Our target is a phage DNA-binding protein, possibly a single domain of it: MNNLINKINHWADSRGLKQADPKIQWMRITEEVGEIRDVLLKPTKFTEPQAALKDAIGDTLVTIIVLVHQLDLDVTECLSVAYEEIKNRKGKMVNGTFVKEEDLKTRESANSSHNSASAIIGD

Our starting binder is a nanobody, numbered sequentially along its chain: EVQLVESGGGLVQPGRSLTLSCAASGFTISSYIMGWYRQAPGKQRELVAAIDNDLTDYADSVKGRFTISRDNAKNSIYLQMNSLRPEDTALYYCAAHSLSFDDETYWGQGTQVTVSS

A model of the two together, with the target as the first chain:
Amino acid sequence: MNNLINKINHWADSRGLKQADPKIQWMRITEEVGEIRDVLLKPTKFTEPQAALKDAIGDTLVTIIVLVHQLDLDVTECLSVAYEEIKNRKGKMVNGTFVKEEDLKTRESANSSHNSASAIIGD
Amino acid sequence: EVQLVESGGGLVQPGRSLTLSCAASGFTISSYIMGWYRQAPGKQRELVAAIDNDLTDYADSVKGRFTISRDNAKNSIYLQMNSLRPEDTALYYCAAHSLSFDDETYWGQGTQVTVSS
Repeated sequence: MNNLINKINHWADSRGLKQADPKIQWMRITEEVGEIRDVLLKPTKFTEPQAALKDAIGDTLVTIIVLVHQLDLDVTECLSVAYEEIKNRKGKMVNGTFVKEEDLKTRESANSSHNSASAIIGD
Repeated sequence: EVQLVESGGGLVQPGRSLTLSCAASGFTISSYIMGWYRQAPGKQRELVAAIDNDLTDYADSVKGRFTISRDNAKNSIYLQMNSLRPEDTALYYCAAHSLSFDDETYWGQGTQVTVSS
């Protein structure tokens, strides 16, 4: 993982991508995520849907890595911060969605489920 | 031949409005991330607004005052600039960013906006 991130960062540097505006790169990420969605929802439009999915996921990850590089952040550090939050997170699955323990109290006393959507993002 | 042609610039008083237009030829703008940039004398060119389909983003300095829009039928983008300030004085450029990392950005020649009493 770390060697491939370093190769992608060096590749991005060689093409001047580090100096590009992060707001443009952010929009590229939304396009790549949309391709993942298209393969999942419309697999018959692809000759080899599993290969297309692998490619779309890979392109999304590369696009995010380039954004992180443009922002002078470290991908591994970003992942570590997220993982440290989730690795001991308590909660349960409710209607196919993981709900944090703190959000279960709100959900049990009210019928609102909007906090459970936040829990998926790791908030 | 790829071209981006900006228009609508001019001299206006503070607090007034202007609409910039950018007409594209030689490519279809719906396949690109389109943007407005500006460059004041002695400063670096900065992104003002960008649009990709219905997704938009703005520089903090123009949020709430400027609106980017797209008309695919006219192959054009627009920048509605309200509540103009002297700090908005700059040469405004239209740009087309490829969705591919390999393609270069296309630039227009620019249109001057001057906000002064």

Every structure and binding effect here comes from computation, and none has been measured in a laboratory.

Let's begin with I51L, in the binder's CDR2 loop, where isoleucine only grazes target M27. In this candidate, the binder's predicted hold on the target is weaker, so the starting sequence remains our working design. No reliable bound structure emerges. So faint a contact hardly explains the loss, though the isoleucine may help shape the loop.

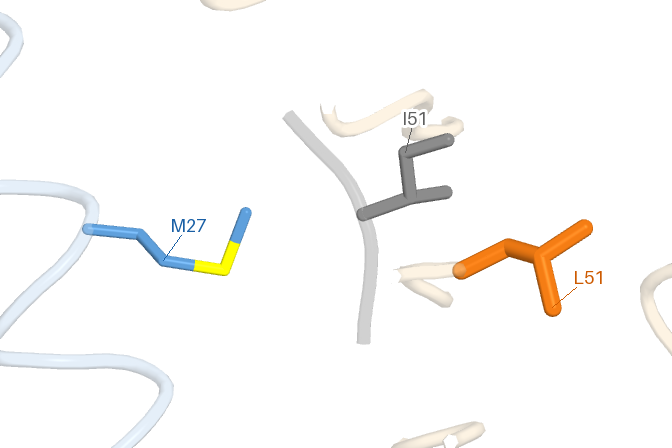
I51L beside target M27, with the old side chain gray, the new one orange and target residues blue. Only one of the repeated predictions is pictured each time, with dashes for its possible hydrogen bonds; the text follows the consensus of the predictions, so the two can differ.

Now take I51W and D52R together with L99E in CDR3. Binder D52 and L99 both rest against target E31, which puts the aspartate beside another negative charge. This candidate's affinity is estimated to be lower than the working design's. Its placement on the target is uncertain, and we cannot pin the loss on any one mutation.

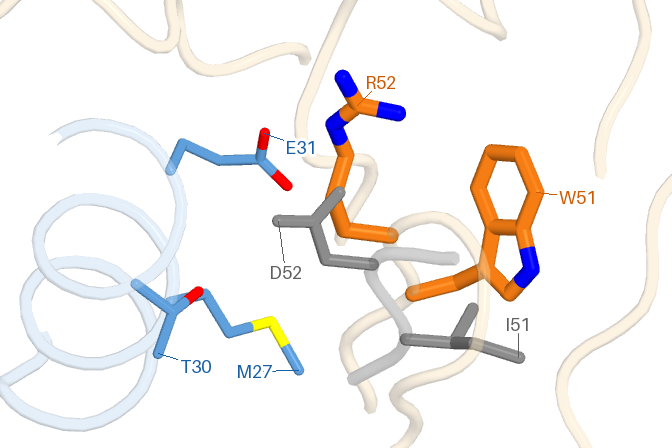
D52R and I51W with target M27, T30 and E31.

Next we combine A50G, D52T and D57E, all in CDR2. A50 lies against target M27, D52 against E31, and D57 against K23 and W26, forming a salt bridge with the lysine. Set this candidate against the working design, and predicted binding is a tie, so we keep what we have. Without a dependable structure, we cannot tell whether the mutations are each harmless or cancel out.

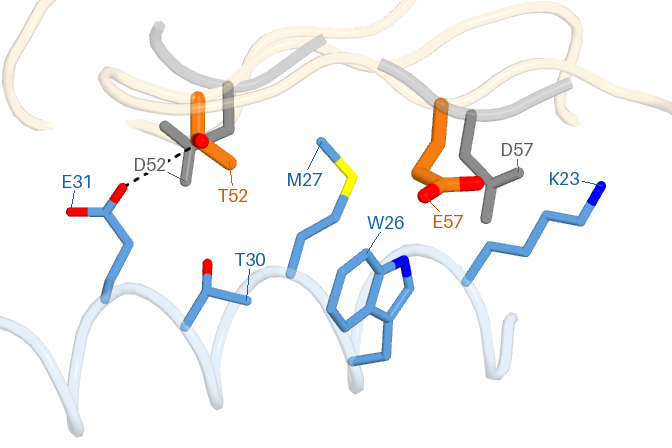
D57E and D52T with target K23, W26, M27, T30 and E31.

L99A trims the leucine that leans on target E31. The computed verdict, with the working design as reference, is roughly equivalent, and leucine stays. Alanine still reaches E31, while binder F101 trades target L17 and R28 for D59, and binder D103 picks up L17. A long side chain seems unnecessary at 99.

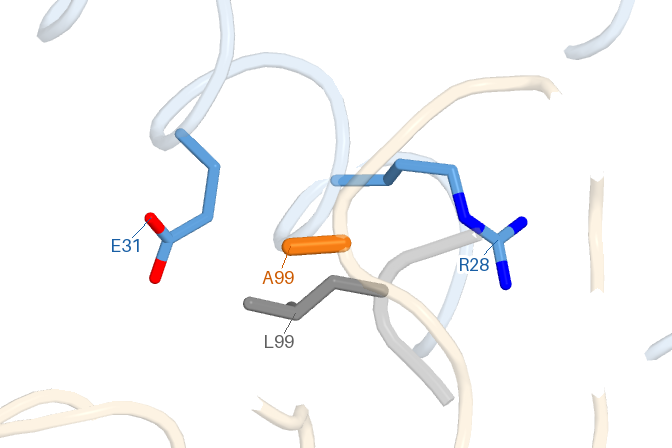
L99A with target R28 and E31.

What about I51F alone, putting a ring where isoleucine brushes target M27? With this mutation, the binder is expected to end up binding worse than the working design. It has no trustworthy bound arrangement to inspect. Since leucine also cost something, I would infer that isoleucine's particular shape suits this loop as it stands.

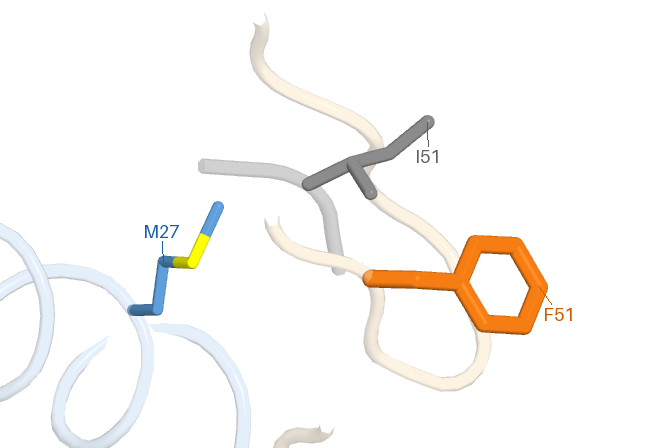
I51F with target M27.

Further along CDR2, L55R replaces a leucine nestled against W26, M27 and T30 on a target helix. In this candidate, the modelled grip is weaker than the working design's. We cannot place the arginine with any confidence, but a charged group is plausibly a poor substitute for leucine on this largely nonpolar patch.

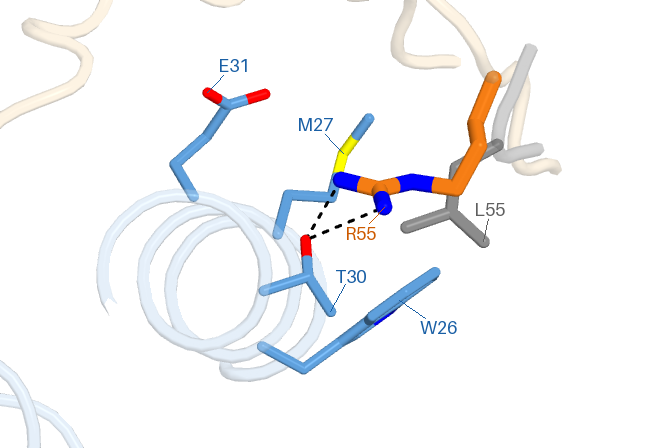
L55R with target W26, M27, T30 and E31.

Consider I51F, D52Y and S100R together. I51 and CDR3's S100 only skim target M27 and R28, respectively, while D52 faces target E31. Estimated affinity is close to that of the working design, which we retain. Y52 lies against M27 and E31 and hydrogen-bonds to the glutamate, while F51 and R100 remain peripheral. Binder L55 loses target M27, and binder D57 loses its salt bridge. Removing the charge repulsion at 52 may offset the cost of I51F, though this candidate cannot establish that.

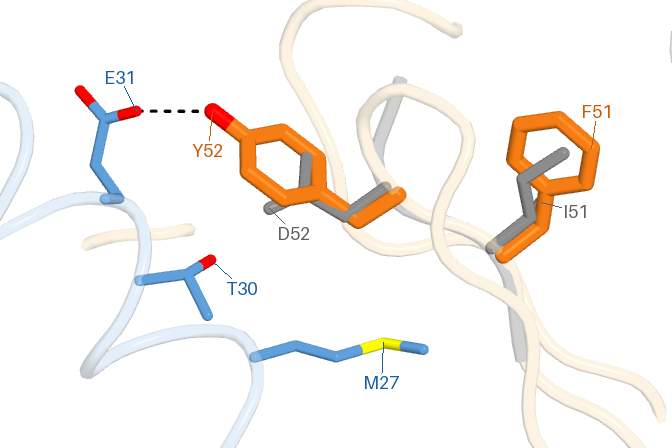
D52Y and I51F with target M27, T30 and E31.

L55E puts an acid where leucine covers target W26, M27 and T30. Compare it with the working design for predicted binding, and the advantage goes to the working design. Again the binder's position is unresolved. With both charges faring poorly at 55, the likely problem is the loss of hydrophobic packing.

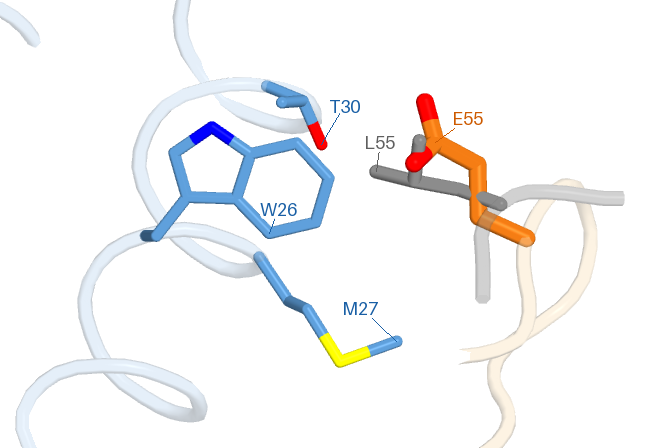
L55E with target W26, M27 and T30.

Now we make D52R, S98F and F101M. D52 sits by target E31, and S98 hydrogen-bonds through its backbone to target R28. F101, in CDR3, settles among target W11, L17, R28, V62 and T63. The computed verdict against the working design is far better, and we carry all three mutations forward.

R52 now forms a salt bridge with E31, and F98 keeps the backbone bond. M101 occupies much the same pocket, reaching target V66 in place of V62. Binder L55 lets go of target M27, and binder D57 no longer forms a salt bridge with target K23. Turning repulsion into attraction is an appealing explanation, as is methionine's flexibility, but we cannot divide the credit.

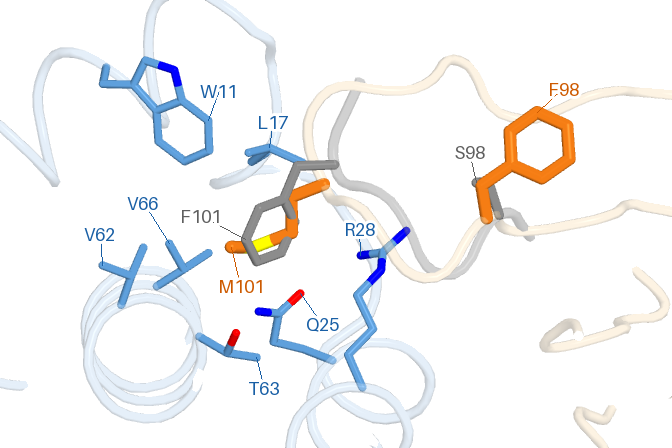
F101M and S98F with target W11, L17, Q25, R28, V62, T63 and V66.

On this new background, D57A removes an aspartate that touches target K23 and W26 and hydrogen-bonds to the tryptophan. Here the binder ends up with better predicted binding, and alanine joins the working design. A57 touches only K23, so added contacts do not explain the gain. Perhaps the aspartate, lacking its salt bridge, no longer repaid the cost of shedding water at the interface.

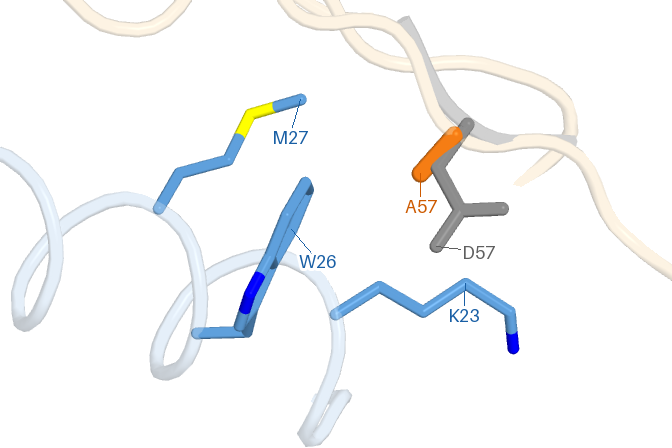
D57A with target K23, W26 and M27.

L99F enlarges a residue that rests on target E31 and now makes a backbone hydrogen bond to target R28. In this candidate, the predicted hold is weaker than the working design's. The ring meets target I24 and R28 instead of E31. Binder I33 loses I24, F98 loses its bond to R28, and M101 loses target W11. Binder R52 and D103 gain polar links to target T30 and R28, but these apparently do not make up for the ring's disturbance of its neighbors.

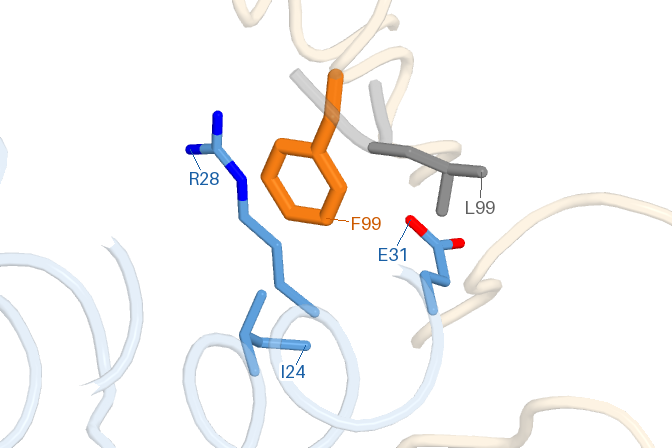
L99F with target I24, R28 and E31.

With A57W, the small side chain against target K23 becomes a tryptophan. Affinity is estimated to be lower than the working design's. W57 still touches only K23, while binder L55 regains target M27 and binder M101 loses target R28. The extra bulk finds no new partner and may nudge the rest of the interface.

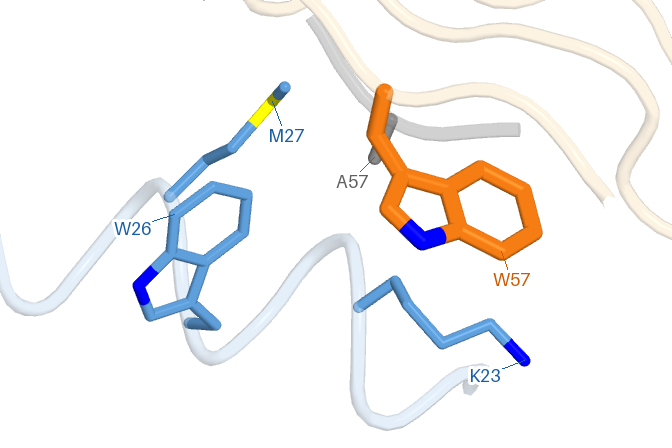
A57W with target K23, W26 and M27.

Next comes S100R by itself, at a serine that scarcely reaches target R28. Candidate versus working design, the binding prediction is a draw, and serine stays. The arginine does form a salt bridge with target D59. Such a pair may earn little if water competes for the charges and a long side chain must be held still.

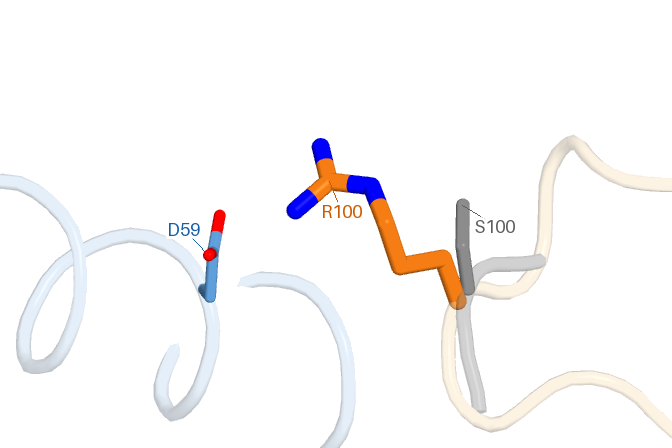
S100R with target D59.

Now take I33E, T56D and A57R. I33, in CDR1, lies across target I24, M27 and R28. T56 grazes target W26 and M27, and A57 meets target K23. This candidate's estimated affinity falls far below the working design's, and no convincing complex emerges. Glutamate on a largely hydrophobic patch and arginine beside lysine are both suspects, but none of the three mutations is tested alone.

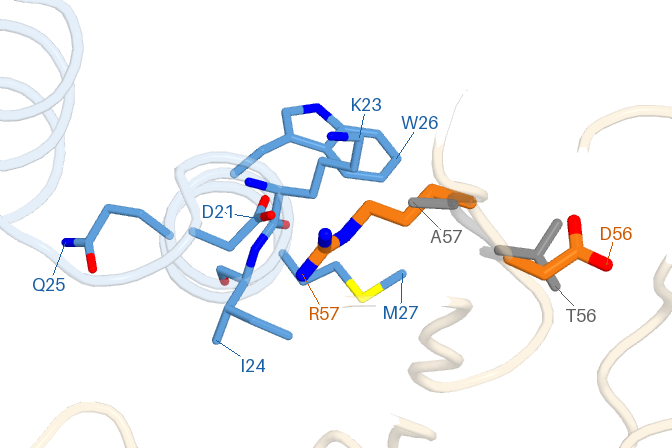
A57R and T56D, with the candidate laid onto the earlier design's pose, beside target D21, K23, I24, Q25, W26 and M27.

M101L changes the methionine now surrounded by target W11, L17, Q25, R28 and V66. As for this candidate, it is expected to bind about as well as the working design, so methionine stays. Leucine keeps W11, L17 and R28, which suggests that a hydrophobic side chain covering that part of the pocket does most of the job.

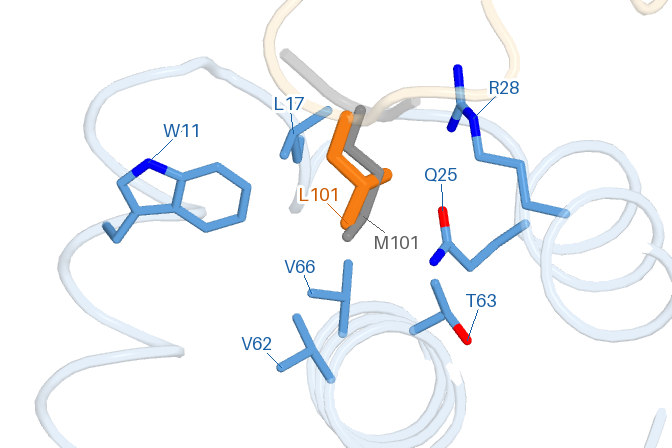
M101L with target W11, L17, Q25, R28, V62, T63 and V66.

Staying in CDR3, we combine F98S, L99V and D102N. F98 and L99 both make backbone hydrogen bonds to target R28, L99 also touches target E31, and D102 makes a backbone bond to target R15. In this candidate, the modelled hold is stronger, and it becomes our working design.

The restored S98 keeps the bond to R28, which evidently needs no ring. V99 retains only E31, and N102 gives up R15 and just brushes target W11. These contacts offer no clear reason for the improvement.

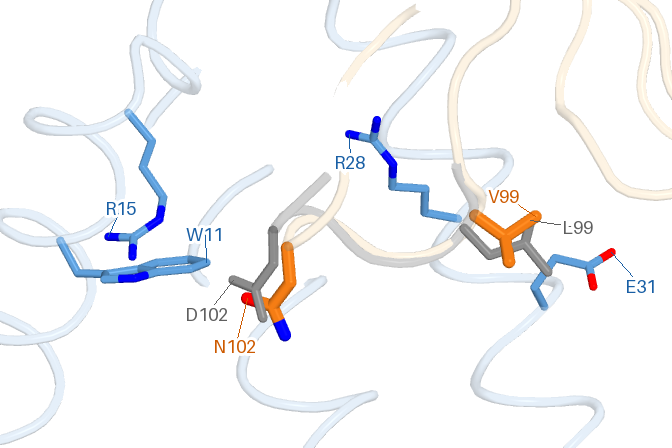
L99V and D102N with target W11, R15, R28 and E31.

Consider R52N, A57Y and M101F. R52 lies on target M27 and forms the salt bridge with E31, A57 touches target K23, and M101 fills the pocket around target W11. Estimated affinity is far lower than the working design's. N52 hydrogen-bonds to E31 but offers no charge, and Y57 still meets only K23. F101 keeps target W11, V62 and T63 while losing L17, Q25, R28 and V66. The missing salt bridge, the bulk at 57 and the poorer pocket fit could all contribute.

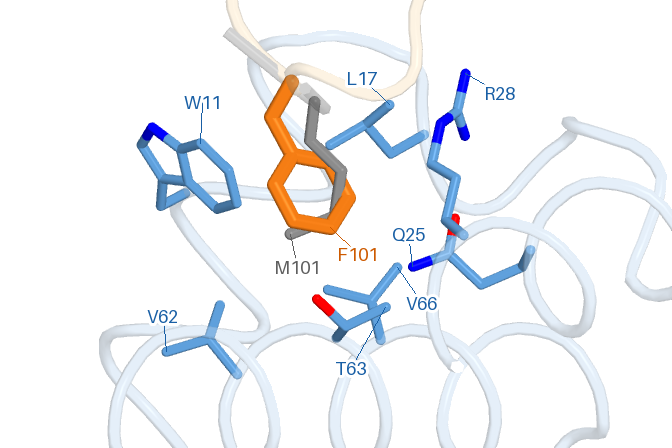
M101F with target W11, L17, Q25, R28, V62, T63 and V66.

In CDR2, we try L55F, A57Y and Y58E. L55 rests on target W26 and T30, and A57 on target K23, which Y58 only skims. In predicted binding, the advantage goes to the working design by a wide margin. F55 and Y57 keep the same partners, and E58 has no lasting contact, so the contacts explain little. Bulk at 57 is a suspect, given A57W, but either of the other mutations may matter too.

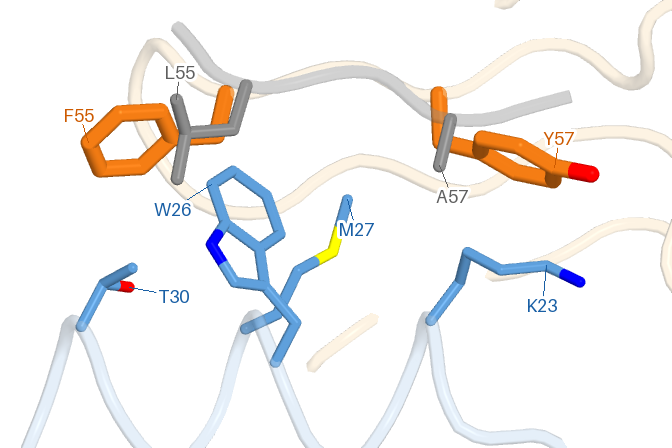
L55F and A57Y with target K23, W26, M27 and T30.

V99L puts leucine back where valine touches target E31. The computed verdict against the working design is about equivalent, and valine stays. Leucine makes the same contact. This suggests that the earlier CDR3 gain owes more to F98S, D102N or both than to L99V.

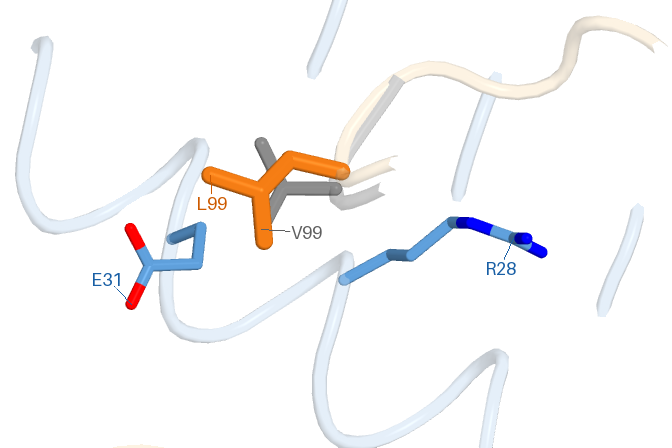
V99L with target R28 and E31.

Our best design overall therefore carries D52R, D57A, L99V, F101M and D102N. It is predicted to bind far better than the start, with a confidently modelled interface.

Here is its sequence: EVQLVESGGGLVQPGRSLTLSCAASGFTISSYIMGWYRQAPGKQRELVAAIRNDLTAYADSVKGRFTISRDNAKNSIYLQMNSLRPEDTALYYCAAHSVSMNDETYWGQGTQVTVSS

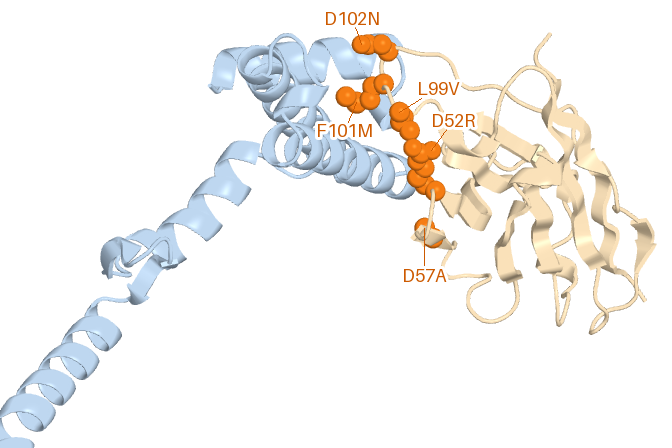
The whole final complex, with the target pale blue, the binder pale orange and side chains that differ from the start as orange spheres.

So what does this target want? The predictions favor a hydrophobic side chain at binder position 101, methionine or leucine, in the pocket lined by target W11, L17 and R28. They favor designs with arginine at 52, facing target E31, although that mutation is never isolated and does not rescue every combination. They also favor leucine at 55 against target W26 and T30, a small alanine at 57 against target K23, and isoleucine at 51.

Around these, binder I33, L47, A50 and H97 cover the target surface around I24 and M27, binder N53 hydrogen-bonds to target E31, and the backbone at 98 holds target R28. Position 99 accepts a small or medium aliphatic side chain, and an extra salt bridge from 100 brings no clear predicted benefit. The predictions argue against charge at 55 and large rings at 57 or 99, and, less certainly, against putting charges at 33, 56 and 57 together.